The binder covers a surface of the target, a helicase or possibly one domain of it, made of beta strands and their adjoining loops. The surface mixes aromatic side chains, acidic groups and exposed backbone. Every structure here is computed, and every effect on binding comes from a prediction model's assessment of the interface, not from measurement.

The target sequence is: MKKKVYRVRTQYIFEGVFEVVAESREDAQQKVIQNCGLVMGGNIHSTLPDEEVNWAFSTHPEVRTGRITIQEEQMK

The starting antibody Fv is: VH: EVKLVESGGDLVKPGGSLKLSCAASGFDIEFSELSWVRQTPDKRLEWVATIELLSDKTYYPDSVKGRFTISRDNAKNTLYLQMSSLKSEDTAMYYCAREEAMSKRRRDYWGQGTTVTVSS VL: DIELTQSPSSLTVTAGEKVTMSCKSSQSLYNIFFNINFLTWYQQKPGQPPKLLIYWASKRASGVPDRFTGSGSGRDFTLTISSVQAEDLAVYYCQNEATYPRTFGAGTKLELK

The two are predicted to dock like this:
């Protein structure tokens, strides 16, 4: 039986908390959206002043898979 | 001041059940990764269970899987370990700990422990 | 499961000496996504719970003196105390935090001559 190439829709969900110094709930949310994230191949990151941000995250992302299709393009 | 205080340790017979509690103060347990770690009489440390921050996702070693359940009550700010089908090898000092493996400024907090003895 | 082998099992030194102890893992503790080695060192003094010393293989926890240095990567890790003090008398444990189960080493006991 010949093996095929499959496309598997995949999500990795990293969940955690950023603690930020802010003037309101809306300000806090915007600071996280605009200044915080994950550097691929690095770590959780923020451009906020070091003393104004802290964080904790799960070490193991939830893995979700979805629709699976076969790649028919010039594959074996 | 952050404090973790374990309670519920006792002498029980093999096959018995016991529920440990860990009262937390000075932080919200919902936003923390929390664990139970035990130390056996020979001073070896054994990780027993972890519950992730924000969720009910839990992890156990094979030695206790199916017998022990970690849980938390965010309203009471209390962590639990439900133990069943206890064996003599479960005899240990049980610590409640905040151990966040993936945190920018990691600060661990450990209680003083509660002793569980499983003996005929 | 990941096994951690700590060596030596005990170590006797004179105050002021440099001490090195090893923690070897049966599998790599490196997480390529976060670029972190998830190896943690604890100090435990008699009658006390373990105290965090080093996490992510080499990052000192708050309040830990700079004489404590964690190093290594992958499967091989070292804790070094550059000049042992009397208060460093303890058992030192390493822990795998890269995968579940989060296993501990058996410990290295540090004693004074």
């Amino acid at each position: 039986m010949k093996k095929k190439v499959y496309r598997v829709r995949t999500q990795y969900i990293f969940e955690g908390v950023f603690e930020v110094v802010a003037e309101s709930r809306e300000d806090a949310q915007q600071k996280v959206i605009q200044n915080c994230g994950l550097v691929m191949g690095g770590n959780i990151h923020s451009t906020l002043p070091d003393e104004e941000v802290n964080w904790a995250f799960s070490t193991h992302p939830e893995v979700r898979t979805g629709r699976i299709t076969i790649q028919e393009e010039q594959m074996k | 001041e952050v404090k973790l205080v374990e309670s519920g340790g006792d002498l029980v017979k093999p096959g018995g059940s016991l529920k440990l509690s860990c009262a937390a103060s000075g932080f919200d347990i919902e936003f923390s990764e929390l664990s139970w770690v035990r130390q056996t009489p020979d001073k070896r440390l054994e990780w027993v269970a972890t519950i992730e921050l924000l969720s009910d996702k839990t992890y156990y070693p094979d030695s206790v899987k199916g017998r022990f359940t970690i849980s938390r009550d965010n309203a009471k700010n209390t962590l639990y370990l439900q133990m069943s089908s206890l064996k003599s090898e479960d005899t240990a000092m049980y610590y409640c700990a905040r151990e966040e493996a993936m945190s920018k400024r990691r600060r661990d907090y450990w209680g003083q422990g509660t002793t569980v003895t499983v003996s005929s | 499961d990941i096994e951690l082998t700590q060596s030596p099992s005990s170590l006797t030194v004179t105050a002021g000496e440099k001490v090195t102890m090893s923690c070897k893992s049966s599998q790599s503790l490196y997480n390529i996504f976060f670029n972190i080695n998830f190896l943690t060192w604890y100090q435990q003094k008699p009658g006390q719970p373990p105290k965090l010393l080093i996490y992510w293989a080499s990052k000192r926890a708050s309040g830990v003196p700079d004489r404590f240095t964690g190093s290594g990567s992958g499967r091989d890790f070292t804790l070094t105390i550059s000049s042992v003090q009397a208060e460093d008398l303890a058992v030192y444990y390493c822990q795998n935090e890269a995968t579940y189960p989060r296993t501990f080493g058996a410990g290295t006991k540090l004693e004074l001559k």

Residues are numbered sequentially along each chain, not by an antibody scheme.

## Design 1

The first design has arginine in place of heavy-chain Phe31, tyrosine in place of heavy-chain Lys104 and valine in place of light-chain Phe34. On the target, Phe31 grazes Val17, Lys104 salt-bridges Asp50 and grips the Val53 to Trp55 stretch, and Phe34 rests against Phe14, Leu38 and Ile44.

Predicted binding is about the same, so the starting design stays the running best. Tyr104 gives up the salt bridge but hydrogen-bonds to Asp50 and keeps the backbone pairing with Trp55. Val34 makes only faint contact, while Arg31 settles against Val17. Gains and losses may cancel.

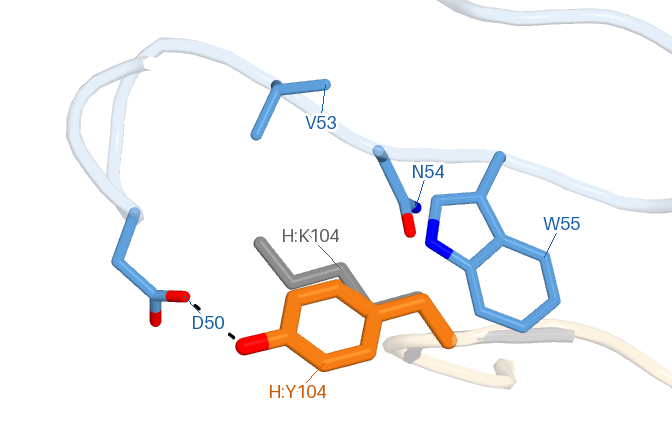
Tyrosine in place of heavy-chain Lys104 beside target Asp50 and Trp55, with the old side chain gray, the new one orange and target residues blue. Only one of the repeated predictions is pictured each time, with dashes for its possible hydrogen bonds; the text goes by what most predictions agree on, which may be fewer bonds.

## Design 2

The heavy chain takes methionine in place of Leu53, glutamine in place of Met102 and asparagine in place of Arg105. Leu53 lies against target Ala56 and Phe57, and Met102 against Trp55, Phe57 and Thr59. Arg105 contacts Asn54 and hydrogen-bonds to the backbone of Asp50 and Val53.

The combination is predicted to strengthen binding and becomes the running best. Gln102 keeps methionine's packing and backbone pairing with Phe57, adding a hydrogen bond to target Asn43. Met53 also reaches Gly16, while Asn105 holds only Asn54. Glutamine's similar length and polar tip plausibly help, though no mutation is isolated.

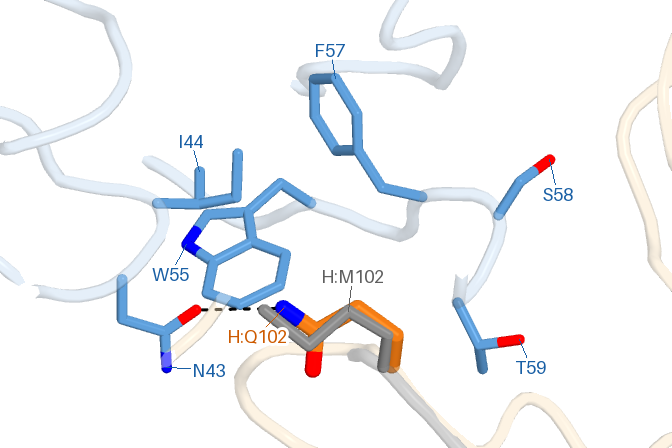
Glutamine in place of heavy-chain Met102, with target Asn43, Trp55, Phe57 and Thr59.

## Design 3

Glutamate goes in place of light-chain Arg102, which hydrogen-bonds to target Thr59.

This design is predicted to bind far worse and is dropped. It cannot be placed reliably on the target, so its contacts are unknown. Reversing the charge may repel this acidic surface or disturb the antibody loops that arginine supports.

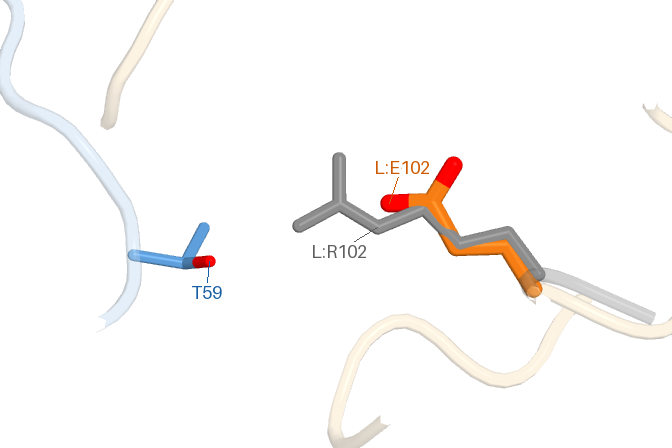
Glutamate in place of light-chain Arg102 near target Thr59, with the variant laid onto the earlier design's pose.

## Design 4

This design carries tyrosine in place of heavy-chain Ala101 and glutamate in place of light-chain Asn31. Ala101 brushes target Thr59, and Asn31 hydrogen-bonds to that residue's backbone.

The predicted effect is strongly negative, and neither mutation is kept. No dependable binding arrangement emerges. Tyrosine may be too bulky here, or the loss of asparagine's hydrogen-bond donor may be responsible.

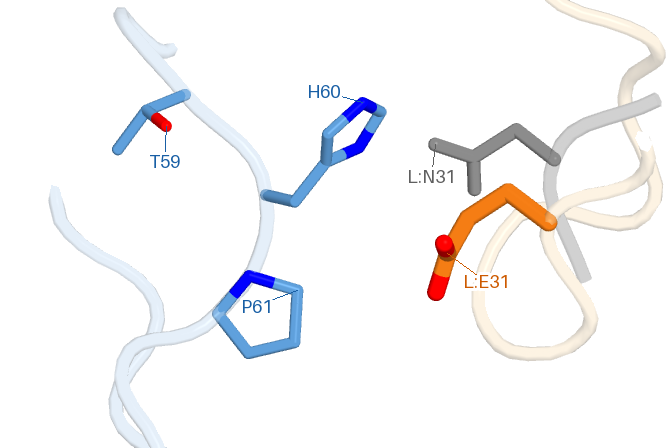
Glutamate in place of light-chain Asn31, with target Thr59, His60 and Pro61.

## Design 5

The single mutation is tyrosine in place of light-chain Phe33, whose ring sits against target Tyr12, Phe14, His60 and Pro61.

It is predicted to strengthen binding and joins the running best. Tyr33 touches the same residues, so the contacts do not explain the gain. The hydroxyl may suit a partly exposed site while the ring preserves the packing.

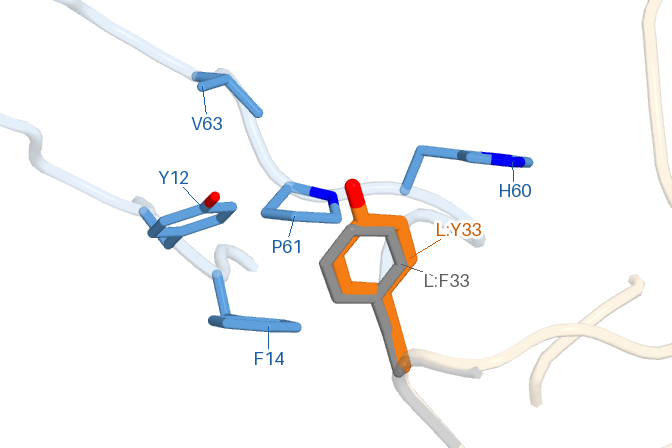
Tyrosine in place of light-chain Phe33, among target Tyr12, Phe14, His60 and Pro61.

## Design 6

The light chain takes valine in place of Ile36, which skims target Asn43, and aspartate in place of Thr99, which has no consistent target contact.

The pair ranks better and is carried forward. Val36 still only skims Asn43, Asp99 makes no lasting contact, and light-chain Phe34 loses its packing against Asn43. Nothing here accounts for the improvement, which may be indirect.

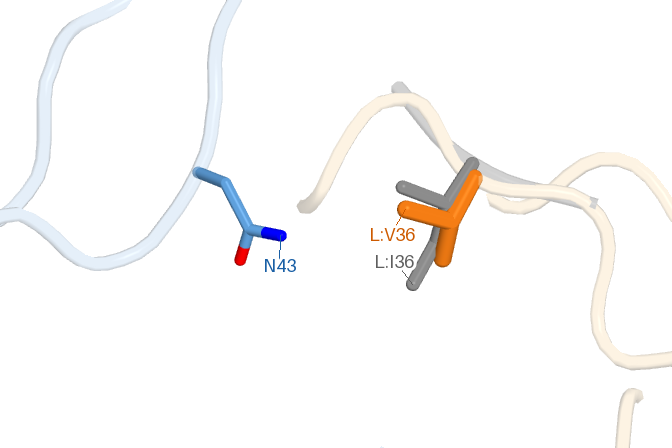
Valine in place of light-chain Ile36, near target Asn43.

## Design 7

Here tyrosine is in place of heavy-chain Leu54, phenylalanine in place of heavy-chain Ser55 and leucine in place of light-chain Asn31. Leu54 touches target Glu15, Ser55 has no regular partner, and Asn31 bonds to the Thr59 backbone.

These mutations are predicted to weaken binding and are set aside. Tyr54 extends to Gly16, and Phe55 just reaches Glu15. Leu31 trades the hydrogen bond for packing against Thr59 and His60, while light-chain Tyr33 loses His60. The missing amide is a plausible cause, since design 4 also removes it.

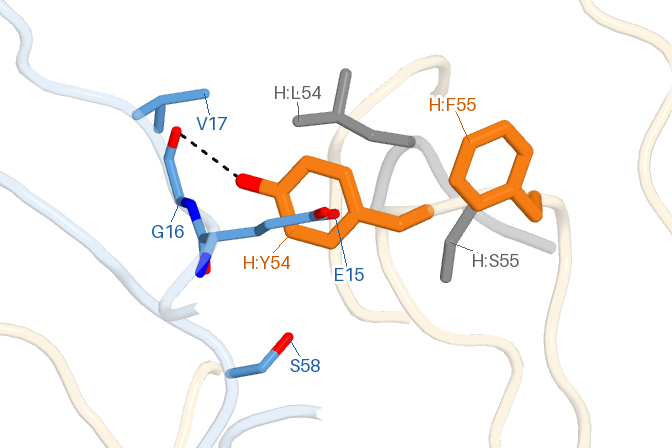
Tyrosine in place of heavy-chain Leu54 and phenylalanine in place of heavy-chain Ser55, near target Glu15, Gly16 and Val17.

## Design 8

The heavy chain has glutamate in place of Lys57, glycine in place of Gln102 and alanine in place of Ser103. Lys57 grazes target Glu62, Gln102 spans Asn43, Trp55, Phe57 and Thr59, and Ser103 touches Ala56 and hydrogen-bonds to the Trp55 backbone.

The result ranks far worse and is discarded. Gly102 retains only the backbone pairing with Phe57, Ala103 loses the hydrogen bond, and Glu57 is out of steady contact. Light-chain Phe34 shifts from target Phe14 toward Phe57 and Ser58. Backbone pairing alone seems insufficient, although the charge reversal could contribute.

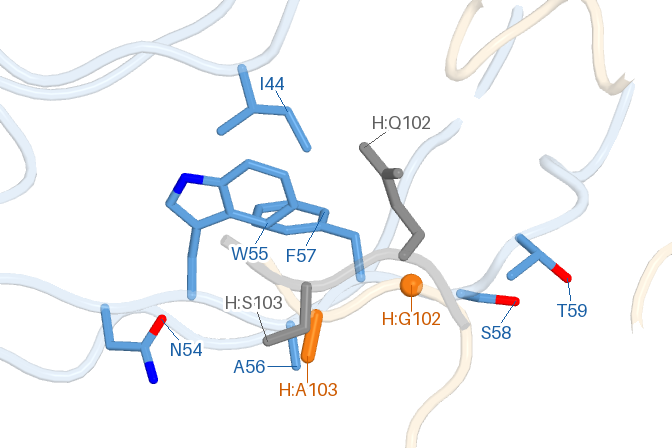
Glycine in place of heavy-chain Gln102 and alanine in place of heavy-chain Ser103, along target Trp55, Ala56, Phe57 and Thr59.

## Design 9

Lysine goes in place of heavy-chain Glu100, which rests against target Ala56.

The design is predicted to bind worse, leaving the running best unchanged. Lys100 adds contact with Phe57, but heavy-chain Ser103 loses its bond to the Trp55 backbone and Asn105 its packing against Asn54. Glutamate may help shape this loop, CDR-H3.

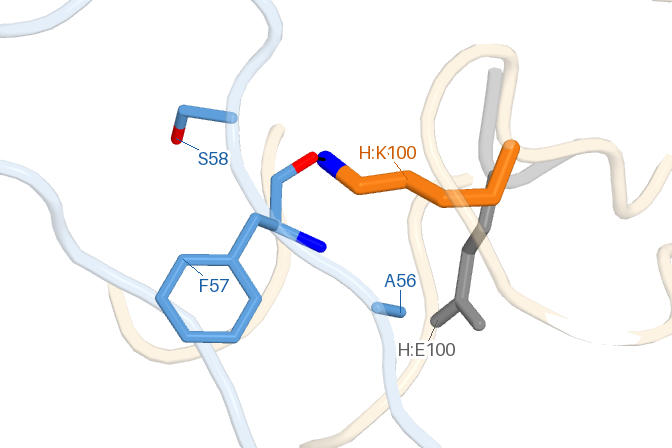
Lysine in place of heavy-chain Glu100, beside target Ala56, Phe57 and Ser58.

## Design 10

This design combines arginine in place of heavy-chain Lys57, alanine in place of heavy-chain Glu100 and tryptophan in place of light-chain Phe34. On the target, Lys57 brushes Glu62, Glu100 touches Ala56, and Phe34 nestles among Phe14, Leu38, Ile44 and Thr59.

It ranks far worse and is not kept. Trp34 packs more widely and hydrogen-bonds to the backbone of Ser58 and Thr59, and Arg57 bonds to the His60 backbone. However, Ala100 loses contact, and heavy-chain Ser103 and Asn105 suffer the same losses as in design 9. A loosened CDR-H3 may outweigh the additions.

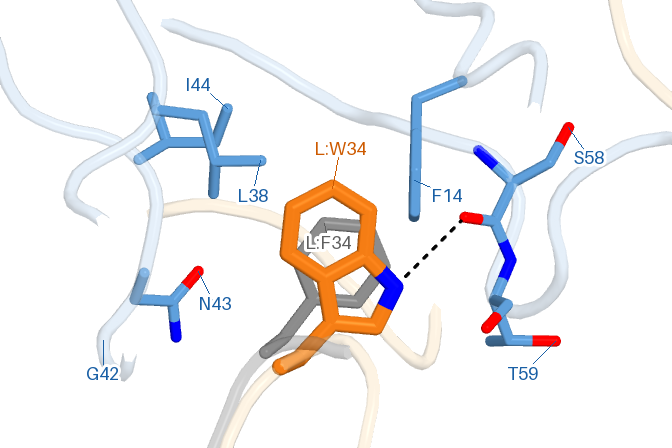
Tryptophan in place of light-chain Phe34, with target Phe14, Leu38, Ile44, Ser58 and Thr59.

## Design 11

Glutamine is in place of light-chain Glu97, which only just reaches target Thr59.

Predicted binding is essentially unchanged, and the running best stands. Gln97 is equally peripheral, suggesting that this charge matters little.

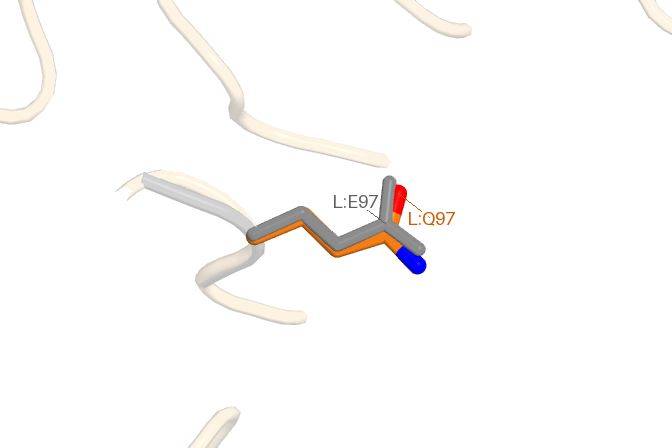
Glutamine in place of light-chain Glu97, with no target residue close enough to be drawn.

## Design 12

The mutations are leucine in place of heavy-chain Glu100, next to target Ala56, and histidine in place of light-chain Phe34, in the patch around target Phe14, Leu38 and Ile44.

The predicted effect is negative, so both are left behind. Leu100 still touches Ala56. His34 loses Leu38 but hydrogen-bonds to Asn43 and the backbone of Ser58 and Thr59. Heavy-chain Ser103 keeps its bond this time, so that loss cannot explain every setback involving Glu100. The missing carboxylate or the more polar ring could be responsible.

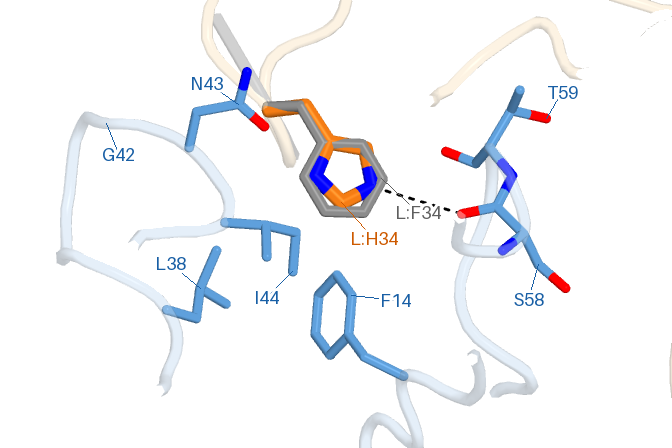
Histidine in place of light-chain Phe34, with target Phe14, Asn43, Ile44, Ser58 and Thr59.

## Design 13

This design has asparagine in place of heavy-chain Ser55, serine in place of heavy-chain Glu100 and methionine in place of light-chain Arg102. Ser55 has no stable contact, Glu100 meets target Ala56, and Arg102 now only grazes target Thr59.

It is predicted to bind far worse and is rejected. Asn55 hydrogen-bonds to Glu15, but Ser100 and Met102 lack steady contacts. Heavy-chain Ser103 loses its bond to Trp55, and Asn105 lets go of Asn54. Both charged residues also fare poorly when replaced alone, so either may be supporting the loops.

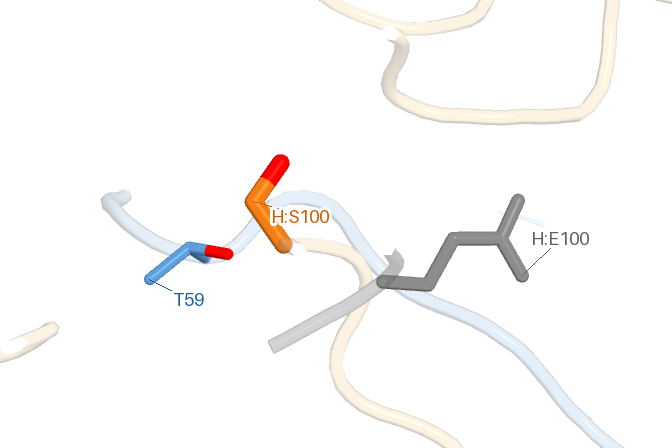
Serine in place of heavy-chain Glu100 with target Thr59, the old binder laid onto the new pose.

## Design 14

The heavy chain takes proline in place of Ser103, leucine in place of Lys104 and arginine in place of Asn105. The old residues run along target Val53 to Ala56, with Lys104 also salt-bridging Asp50.

This ranks far worse, yields no trustworthy pose and is abandoned. Proline constrains the backbone and lacks serine's hydroxyl, while leucine cannot bond to Asp50 as lysine and tyrosine do. Arg105 is a less likely cause, since the starting design accommodates it.

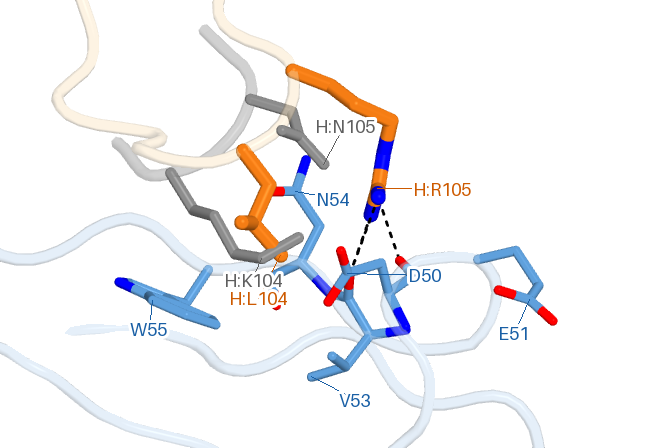
Leucine in place of heavy-chain Lys104 and arginine in place of heavy-chain Asn105, with target Asp50, Val53, Asn54 and Trp55.

## Design 15

Arginine goes in place of heavy-chain Lys104, the partner of target Asp50 and Trp55. Tryptophan goes in place of light-chain Tyr33, which lies against target Tyr12, Phe14, His60 and Pro61.

Together they are predicted to weaken binding, and neither is retained. Arg104 keeps the salt bridge and hydrogen bonds, and Trp33 keeps the same neighbours. The contacts offer no explanation, though either larger side chain may fit less comfortably.

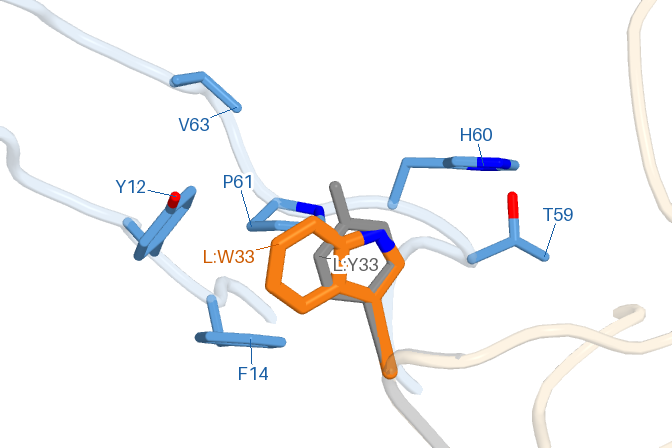
Tryptophan in place of light-chain Tyr33, among target Tyr12, Phe14, His60 and Pro61.

## Design 16

Tyrosine is in place of heavy-chain Phe31, which leans on target Val17.

It ranks about the same, and the running best is retained. Tyr31 touches Val17 more lightly. Together with design 1, this suggests a tolerant edge position.

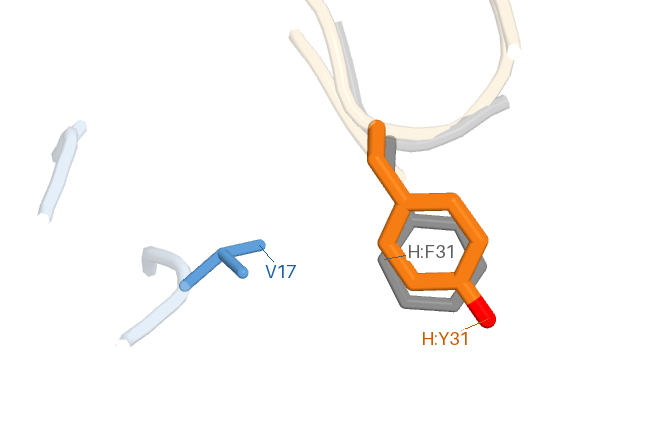
Tyrosine in place of heavy-chain Phe31, beside target Val17.

## The final design

Design 6 is the overall best. It is predicted to bind far better than the starting design, with moderate confidence in the modelled interface. Its new residues are heavy-chain Met53, Gln102 and Asn105, and light-chain Tyr33, Val36 and Asp99.

Its sequence is: VH: EVKLVESGGDLVKPGGSLKLSCAASGFDIEFSELSWVRQTPDKRLEWVATIEMLSDKTYYPDSVKGRFTISRDNAKNTLYLQMSSLKSEDTAMYYCAREEAQSKNRRDYWGQGTTVTVSS VL: DIELTQSPSSLTVTAGEKVTMSCKSSQSLYNIYFNVNFLTWYQQKPGQPPKLLIYWASKRASGVPDRFTGSGSGRDFTLTISSVQAEDLAVYYCQNEADYPRTFGAGTKLELK

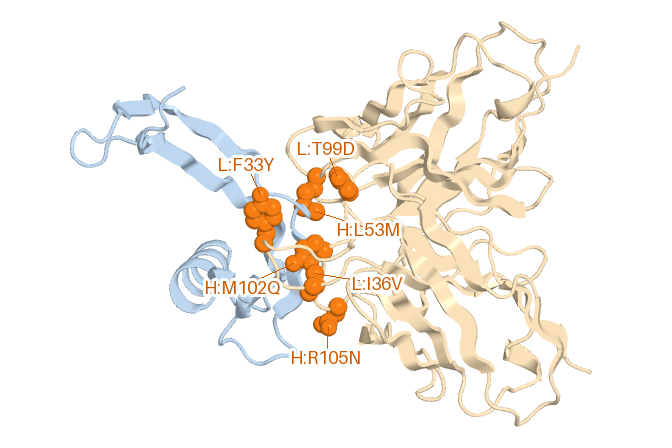
The whole final complex, with the target pale blue, the binder pale orange and side chains that differ from the start as orange spheres.

## What this target wants

The predictions favor a CDR-H3 that pairs with the backbone of target Trp55 and Phe57 and adds side-chain support. In the heavy chain, that means a long residue at 102, with glutamine reaching target Asn43, and serine at 103. Position 104 appears to need a donor for target Asp50, preferably lysine. Methionine at 53 and asparagine at 105 accompany these in the best design.

In the light chain, the predictions favor tyrosine at 33 against target Tyr12, Phe14, His60 and Pro61, and asparagine at 31 for the Thr59 backbone. Phenylalanine at 34 suits the hydrophobic patch of target Phe14, Leu38 and Ile44, although its replacements are never tested alone.

The predictions argue against replacing heavy-chain Glu100 or light-chain Arg102, despite their modest contacts, and against glycine or proline in the paired stretch of CDR-H3. Extra bulk and extra contacts do not reliably improve predicted binding. Heavy-chain 31 and light-chain 97 look the most open to change.